The binder covered a largely helical surface of PqqA binding protein 2 from Pseudomonas putida, where a hydrophobic patch lay beside several acidic side chains and the target's N-terminus. The binder was an antibody Fv, numbered here sequentially along each chain rather than by an antibody convention.

Target: MNLIDRQQALALGRGLRLDWEPRKACHVLLYAGGIIELNASAGWVLELLDGHSTVATVIDRLAQRFPNVPGLEEDVLAFLEVARAKSWIE

Starting design: VH: EVQLVQSGAEVKKPGSSVKVSCKASGGSIKHSIISWVRQAPGQGLEWMGVISVLFGLTNYAQKFQGRVTITADESTSTAYMELSSLRSEDTAVYYCARRGPALHYFAYWGQGTLVTVSS VL: NFMLTQPHSVSESPGKTVTISCTRSSGSIRDSAVQWYQQRPGSAPTTVIYEYTKRASGVPDRFSGSIDSSSNSASLTISGLKTEDEADYYCQSYDSSLSIFVFGGGTKLTVL

Folding the sequences together gives this model.
């Protein structure tokens, strides 16, 4: 199994923390070896990953923030696949 | 209809860098997933990496990790691929390609950019 | 990771049918969808088939895709062959464990 299951709940990977950096007005992903600056959209996706909400629910919430974006579901799924491969989420 | 228009051919010396552009002419790249694929003379297609423009997230083939950088500029609707430490083996046509409605395929391709690396 | 193996070349006469195979070296062909691209000499690739069997917009119905789990392969079939079909054909799939895209080595189709 390699595709993201829409009924699955996802969370940040172990040892990672999502934080807000006021100086740069962006979310950052903190890990033991450093900091990854995120753009606004990536920060919003990761912010919604609480380990309880399904991927389908996360996509619905993002659609409210990004109204009238064709292909948003596919874009979010593609992001989640790469984030999982980078061990940002589990 | 989206058109991907790439920058012109380049001749480079070994050890230098090249930056190829890919401009979307029929709309914004903000909601685009854009891959770079190269093809050496007489050879097959080789995937190099991808950017999710909306999320600012990149992933690269292991072979190019550390030498390739893929970026996008939403204000000019242009994606870029920069390859450093060029070698003669990097002589190829470089294509940008945009994801289609299904997750894992390339629906729209740029015309290609020939990069020649010679001393 | 896996490789996709294609025959180097195939040839057939106008009006006939040709099948180009794409064999996956490890894991199942059903694990990730297979796409097919056509590349005419001097041109960029264009999509013919996506998700194993679906034709891209504007592609004639004489192009079809299939899979065969027993041989761990996907196939592109072109019926009613025309001289304009002479091109290189590439299959492509996705390795989700590495989040990378994999191309077959390509097949040169000659229409004699």
């Amino acid at each position: 199994m390699n595709l993201i299951d829409r009924q699955q709940a996802l969370a940040l990977g172990r040892g990672l923390r999502l934080d807000w950096e006021p100086r740069k007005a962006c979310h950052v992903l903190l890990y033991a070896g450093g900091i990854i600056e995120l753009n606004a959209s990536a920060g919003w996706v990761l912010e919604l990953l609480d380990g309880h909400s399904t991927v389908a629910t996360v996509i619905d919430r993002l659609a409210q923030r990004f109204p009238n974006v064709p292909g948003l579901e596919e874009d979010v799924l593609a992001f989640l696949e790469v984030a999982r491969a980078k061990s940002w989420i589990e | 209809e989206v058109q991907l228009v790439q920058s012109g051919a380049e001749v480079k010396k070994p050890g230098s860098s090249v930056k190829v552009s890919c401009k979307a002419s029929g709309g914004s790249i903000k909601h685009s997933i854009i891959s770079w694929v190269r093809q050496a003379p007489g050879q097959g297609l080789e995937w190099m990496g991808v950017i999710s423009v909306l999320f600012g997230l990149t992933n690269y083939a292991q072979k190019f990790q550390g030498r390739v950088t893929i970026t996008a500029d939403e204000s000019t609707s242009t994606a870029y691929m920069e390859l450093s430490s060029l070698r003669s083996e990097d002589t190829a046509v470089y294509y940008c390609a945009r994801r289609g409605p299904a997750l894992h395929y390339f629906a729209y391709w740029g015309q290609g950019t020939l990069v020649t690396v010679s001393s | 990771n896996f490789m996709l193996t294609q025959p180097h070349s195939v040839s057939e006469s106008p009006g006939k049918t040709v099948t180009i195979s794409c064999t996956r070296s490890s894991g199942s062909i059903r694990d990730s969808a297979v796409q097919w691209y056509q590349q005419r000499p001097g041109s960029a690739p264009t999509t013919v088939i996506y998700e194993y069997t679906k034709r891209a917009s504007g592609v004639p119905d004489r192009f079809s895709g299939s899979i065969d789990s027993s041989s761990n392969s996907a196939s592109l079939t072109i019926s009613g062959l025309k001289t304009e079909d002479e091109a290189d054909y590439y299959c492509q799939s996705y390795d989700s464990s590495l989040s990378i895209f994999v191309f077959g080595g390509g097949t040169k189709l000659t229409v004699l």

All structures and outcomes below were computed, and none was tested in the laboratory.

At the start, heavy-chain F55 and L57 in CDR-H2 covered the hydrophobic patch around target F79. Heavy-chain R99 formed a salt bridge with target D75, while heavy-chain H104 and light-chain Y94 hydrogen-bonded to target E81. Each mutant was built from and compared with the baseline, the best design up to that point, and its edits were carried forward only where stated.

## Mutant 1

Heavy-chain P101->R + L103->Y was predicted to diminish binding. In CDR-H3, P101 had grazed target E74, and L103 had rested against target L77 and A78. The mutant could not be placed reliably, so contacts could not show which larger side chain was responsible.

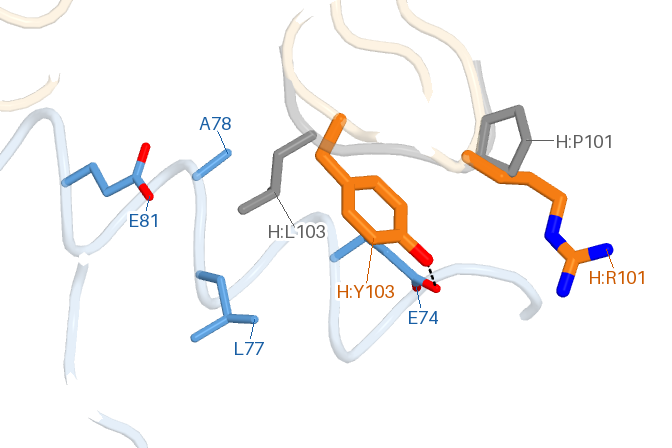
Heavy-chain P101->R + L103->Y with target E74, L77, A78 and E81, showing old side chains in gray, new ones in orange and target residues in blue. Only one of the repeated predictions is pictured each time, with dashes for its possible hydrogen bonds; the text goes by what most predictions agree on, which may be fewer bonds.

## Mutant 2

Predicted affinity fell sharply with heavy-chain G56->N + L57->W. L57 had nestled among target F79, V82, K86 and W88, whereas G56 only skimmed target N39. No dependable binding mode emerged, and tryptophan may have been too bulky for the leucine's place.

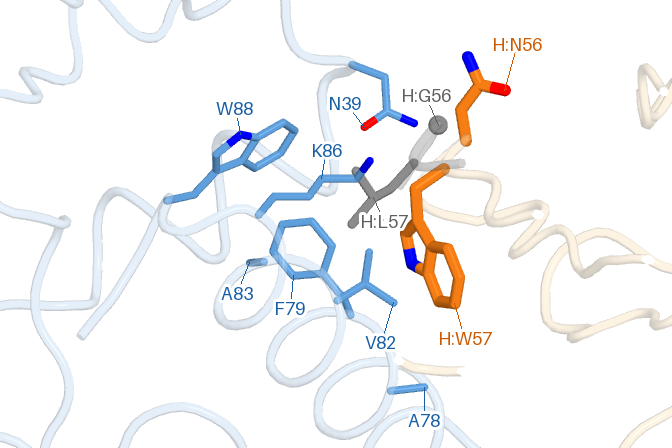
Heavy-chain G56->N + L57->W with target N39, F79, V82, K86 and W88.

## Mutant 3

Heavy-chain V53->L + L103->D was predicted to destabilize the complex severely. V53 had made only marginal contact with target N39. The new arrangement was uncertain, but putting a charge where L103 had met target L77 and A78, on an already acidic helix, was plausibly costly.

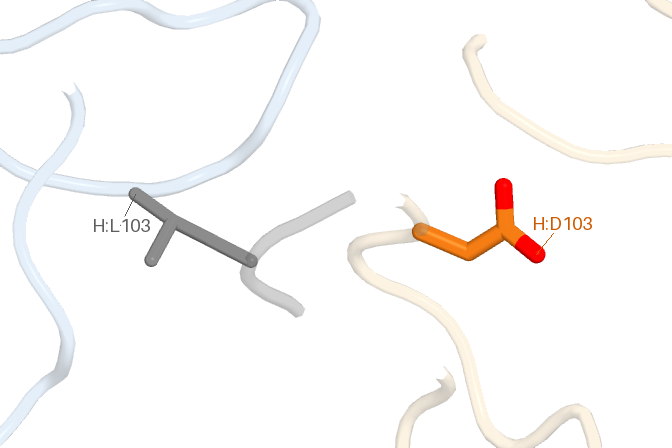
Heavy-chain L103->D, with the old binder superimposed on the new pose.

## Mutant 4

Heavy-chain G56->D + L57->V was predicted to be harmless. Position 56 stayed at the fringe of target N39, and valine kept target F79, V82 and W88 while losing K86. New light-chain contacts, including hydrogen bonds to target N2 and R84, may have compensated.

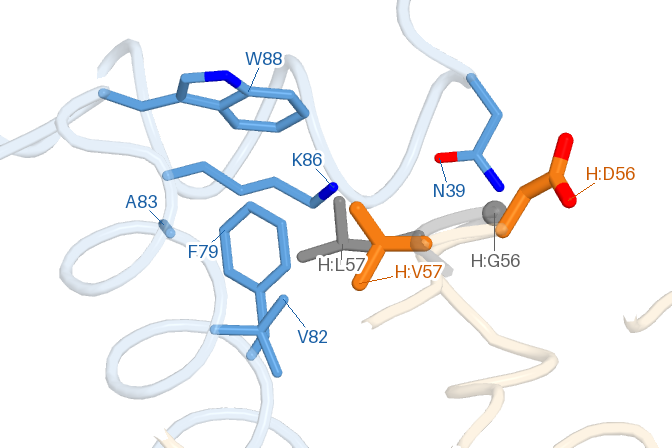
Heavy-chain G56->D + L57->V with target N39, F79, V82, K86 and W88.

## Mutant 5

Heavy-chain L57->V + light-chain S99->M was expected to reduce affinity greatly. S99, in CDR-L3, had hydrogen-bonded to the backbone of target E81, and the mutant's contacts could not be trusted. Because the valine had been tolerated in mutant 4, suspicion fell on the long methionine.

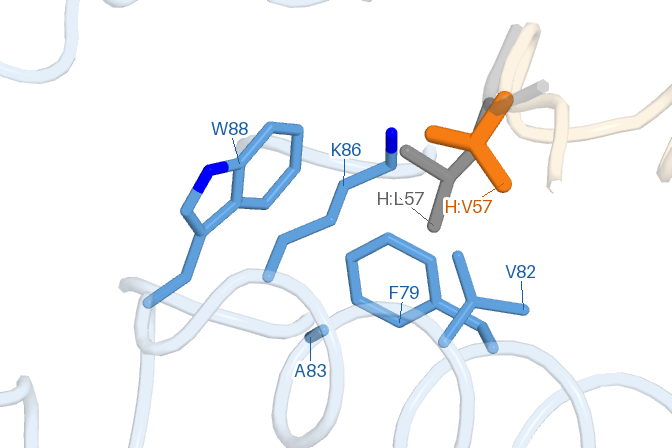
Heavy-chain L57->V with target F79, V82, K86 and W88.

## Mutant 6

Light-chain Y94->F + S96->A was predicted to boost binding greatly, and became the baseline. Each edit removed a hydroxyl from CDR-L3. F94 gave up the hydrogen bond to target E81 and lay against target L3 and E81, while position 96 shifted from target N2 to L3. Nonpolar groups probably suited that leucine, and a hydrogen bond does not always repay the cost of stripping water from its partners.

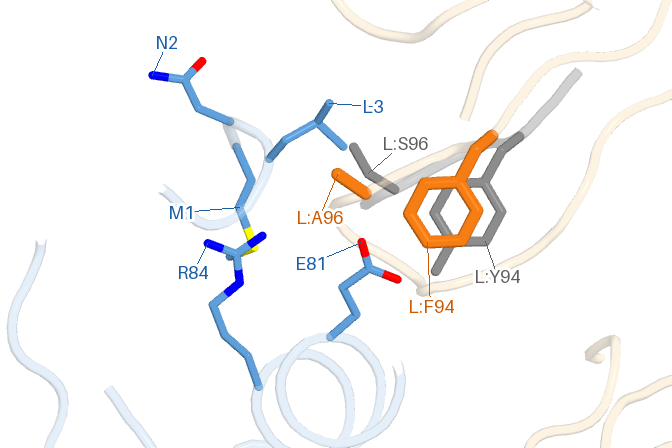
Light-chain Y94->F + S96->A with target N2, L3 and E81.

## Mutant 7

With heavy-chain N59->Y + H104->G, predicted affinity fell steeply. N59 had touched target V82, and H104 had both leaned on and hydrogen-bonded to target E81. Glycine removed that side chain and tyrosine may have added crowding, but the modelled complex was too uncertain to separate these effects.

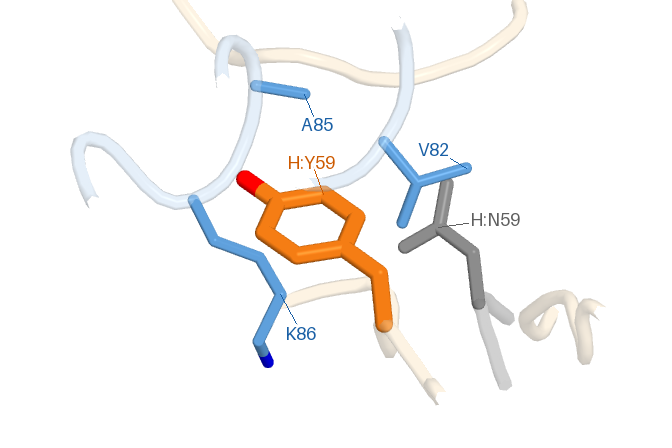
Heavy-chain N59->Y with target V82, A85 and K86.

## Mutant 8

Heavy-chain R99->Y + L103->H was predicted to be very harmful. R99 had made a salt bridge to target D75 and a hydrogen bond to the backbone of target E74, while L103 covered target E74, L77 and A78. No convincing pose remained. Losing a positive charge beside this acidic helix was one likely cause.

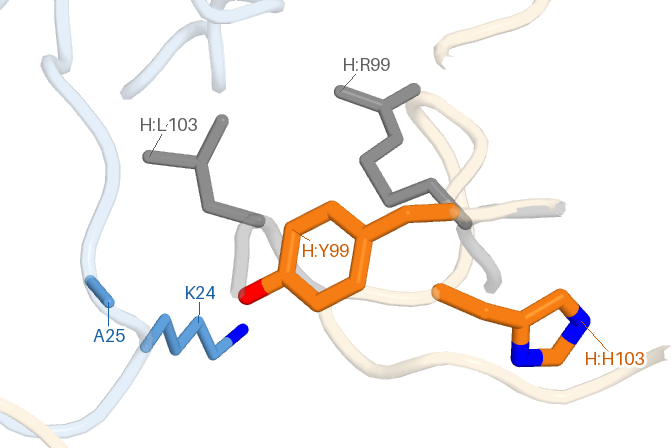
Heavy-chain R99->Y + L103->H with target K24 and A25, the old binder overlaid on the new pose.

## Mutant 9

Light-chain V34->L + F94->Y was expected to reduce affinity. Position 34, in CDR-L1, had no consistent target contact in either form. Tyrosine regained its hydrogen bond to target E81, but the heavy chain lost packing against target A78 and E81. The hydroxyl may have been unfavorable, although an indirect effect of the leucine remained possible.

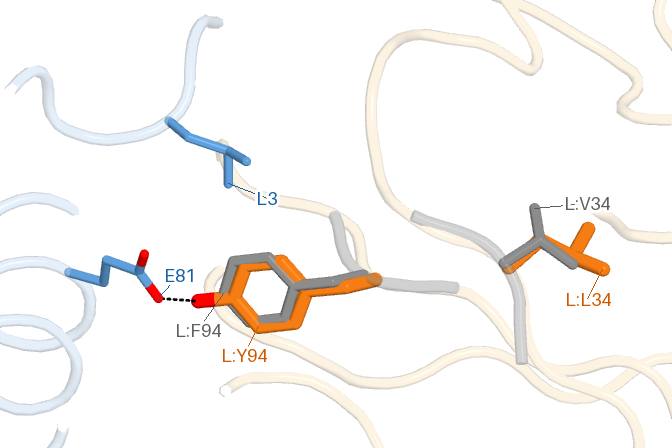
Light-chain V34->L + F94->Y with target L3 and E81.

## Mutant 10

Heavy-chain L57->V + light-chain A96->S was predicted to destabilize the complex. Valine again fell short of target K86, while serine kept target L3, reached M1 and hydrogen-bonded to the backbone of N2. Heavy-chain R99 also lost its hold on target E74, and the losses apparently outweighed the gains.

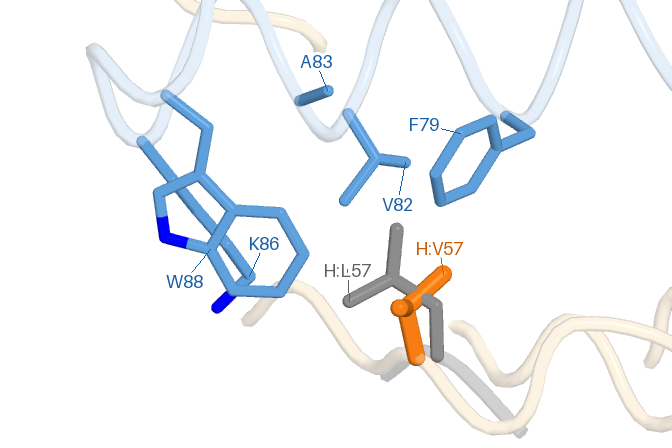
Heavy-chain L57->V with target F79, V82, K86 and W88.

## Mutant 11

Predicted affinity rose with heavy-chain L103->G + light-chain S99->A, and both edits entered the baseline. Glycine surrendered the leucine's contacts, while alanine stayed against target V82, a good match for a methyl group. Heavy-chain R99 switched its salt bridge from target D75 to E81, and heavy-chain I33 and L54 gained target A78 and D75, respectively. A smaller, more flexible CDR-H3 may have let its neighbors settle closer, but neither edit was tested alone.

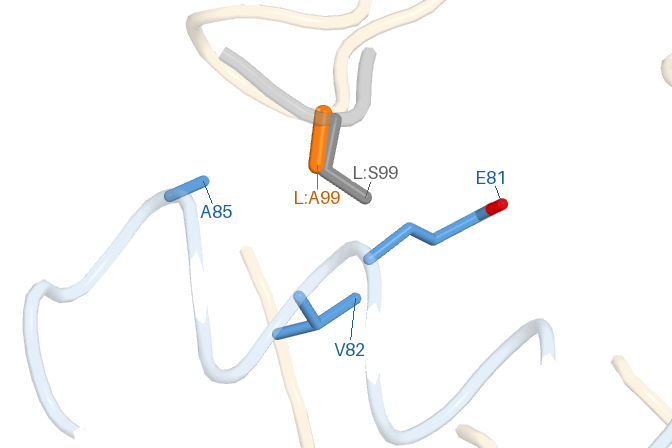
Light-chain S99->A with target E81, V82 and A85.

## Mutant 12

Heavy-chain L54->T + light-chain A96->L left predicted affinity about level. Threonine kept the backbone hydrogen bond to target N39 and traded packing against target S41 and D75 for a hydrogen bond to D75. The new leucine spread across target M1, N2 and L3, but heavy-chain H104 and light-chain F94 lost target L3, perhaps cancelling any benefit.

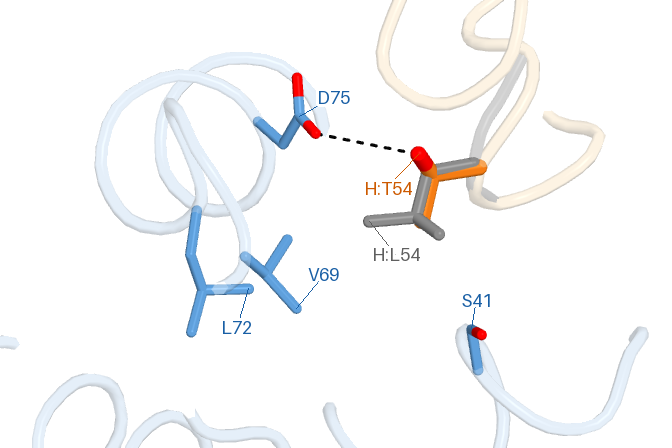
Heavy-chain L54->T with target S41, V69, L72 and D75.

## Mutant 13

Heavy-chain P101->E + A102->K was predicted to be neutral. P101 had lacked a steady partner, and A102 had only brushed target E74. Both new side chains also just brushed E74, so their charges probably remained mostly in water.

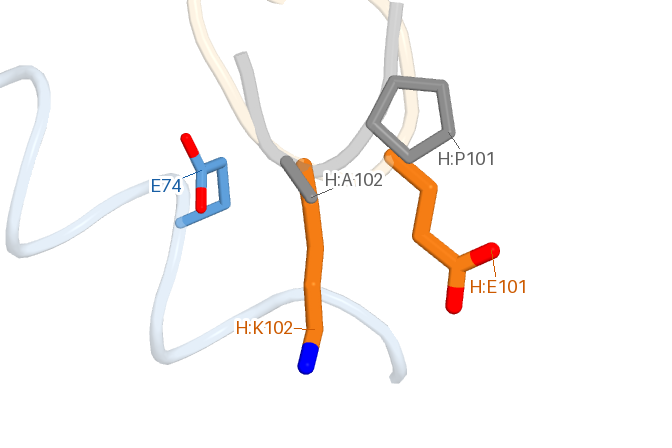
Heavy-chain P101->E + A102->K with target E74.

## Mutant 14

Heavy-chain H31->W + light-chain F94->Y was predicted to diminish binding. In CDR-H1, tryptophan replaced faint contacts to target P70 and D75 with packing against target V69. Tyrosine again hydrogen-bonded to target E81, while heavy-chain I33 and L54 lost the contacts gained in mutant 11. The echo of mutant 9 pointed to the hydroxyl without isolating it.

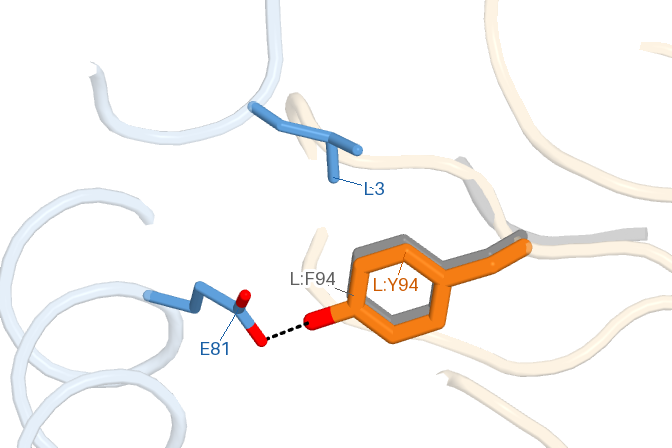
Light-chain F94->Y with target L3 and E81.

## Mutant 15

Heavy-chain F55->L + light-chain D31->V was expected to reduce affinity drastically. F55 had sat among target S41, A42, V45, D75, V76 and F79, whereas D31 scarcely reached target L3. The mutant's placement was unresolved, but leucine probably could not fill the space left by the ring.

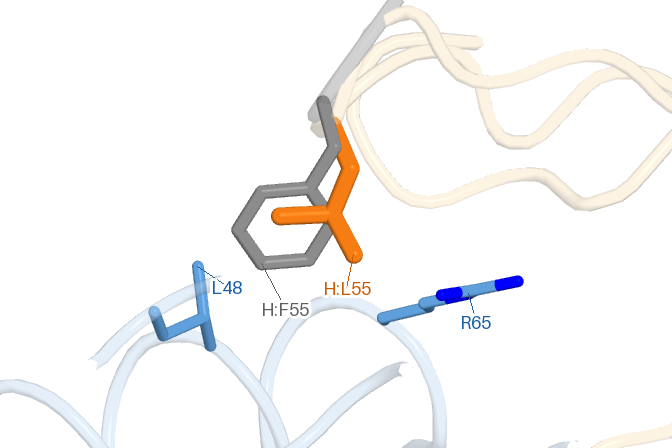
Heavy-chain F55->L with target L48 and R65, the old binder overlaid on the new pose.

## Mutant 16

Predicted affinity fell with heavy-chain H31->N + L54->S. Asparagine settled against target D75. Serine kept the backbone hydrogen bond to target N39 but lost target S41 and D75. Unlike threonine in mutant 12, it made no replacement bond, which may explain the difference.

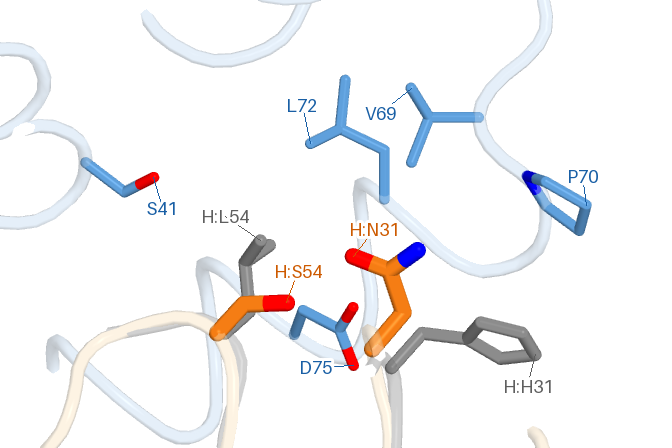
Heavy-chain H31->N + L54->S with target S41, P70 and D75.

## Mutant 17

Heavy-chain P101->K + light-chain A96->S was predicted to be harmless. Lysine, replacing a proline with no steady contact, merely skirted target G71 and E74. Serine retained target L3 and added a hydrogen bond to the backbone of M1, suggesting that position 96 could accept a small polar group.

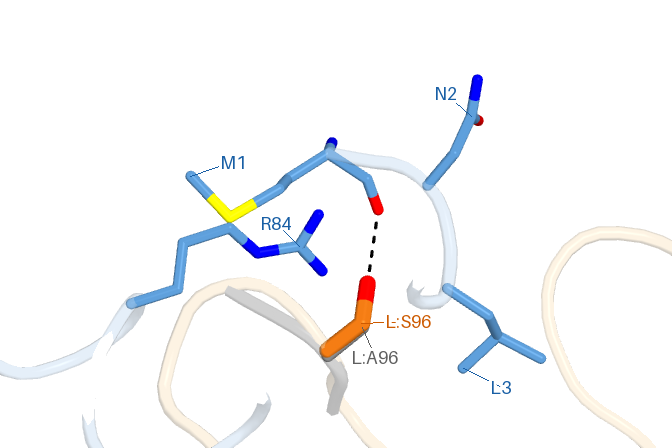
Light-chain A96->S with target M1, N2, L3 and R84.

## Mutant 18

Heavy-chain G56->D + P101->E was expected to enhance affinity slightly, and became the baseline. Aspartate, like glycine, hardly met target N39, and glutamate only edged toward target E74. Heavy-chain F55 lost its backbone hydrogen bond to target N39. These contacts did not explain the small gain.

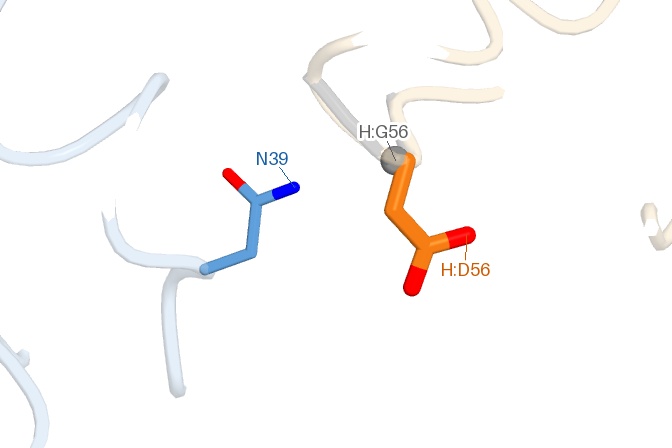
Heavy-chain G56->D with target N39.

## Mutant 19

Predicted affinity held steady with heavy-chain D56->Y + T58->M. Position 56 remained peripheral to target N39. Position 58 kept its hydrogen bond to target K86, presumably because that bond used the binder's backbone and could survive a change of side chain.

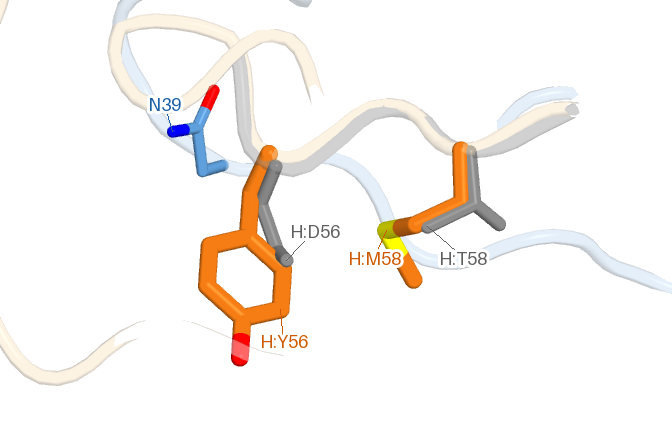
Heavy-chain D56->Y + T58->M with target N39.

## The final design

Mutant 18 was the best overall, with predicted affinity far above that of the start. It carried heavy-chain G56->D + P101->E + L103->G and light-chain Y94->F + S96->A + S99->A.

Final design: VH: EVQLVQSGAEVKKPGSSVKVSCKASGGSIKHSIISWVRQAPGQGLEWMGVISVLFDLTNYAQKFQGRVTITADESTSTAYMELSSLRSEDTAVYYCARRGEAGHYFAYWGQGTLVTVSS VL: NFMLTQPHSVSESPGKTVTISCTRSSGSIRDSAVQWYQQRPGSAPTTVIYEYTKRASGVPDRFSGSIDSSSNSASLTISGLKTEDEADYYCQSFDASLAIFVFGGGTKLTVL

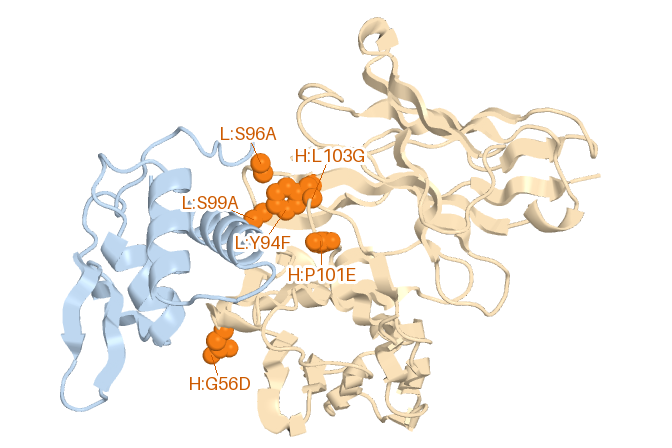
The whole final complex, with the target in pale blue, the binder in pale orange and side chains that differ from the start as orange spheres.

## What this target wants

The predictions favored a hydrophobic anchor in CDR-H2, with heavy-chain F55 between the target helices bearing V45 and F79, and heavy-chain L57 beside target V82 and W88. Heavy-chain position 54 seemed to need a side chain that reached target D75, as leucine and threonine did. Along the acidic helix, the favored design kept positively charged heavy-chain R99 paired with target E74 and E81, and heavy-chain H104 hydrogen-bonded to target E81.

Near target L3 and V82, the predictions favored a nonpolar CDR-L3, with phenylalanine at light-chain 94 and alanine at 96 and 99, though 96 was more permissive. Heavy-chain 56, 58, 101 and 102 accepted quite different side chains in some pairings.

Because every edit came in a pair, the warnings remained inferences. The predictions argued against shrinking heavy-chain F55, enlarging heavy-chain L57 or light-chain 99, removing heavy-chain R99 or H104, and restoring the hydroxyl at light-chain 94. They also disfavored tyrosine, histidine and aspartate at heavy-chain 103, where the best design had glycine.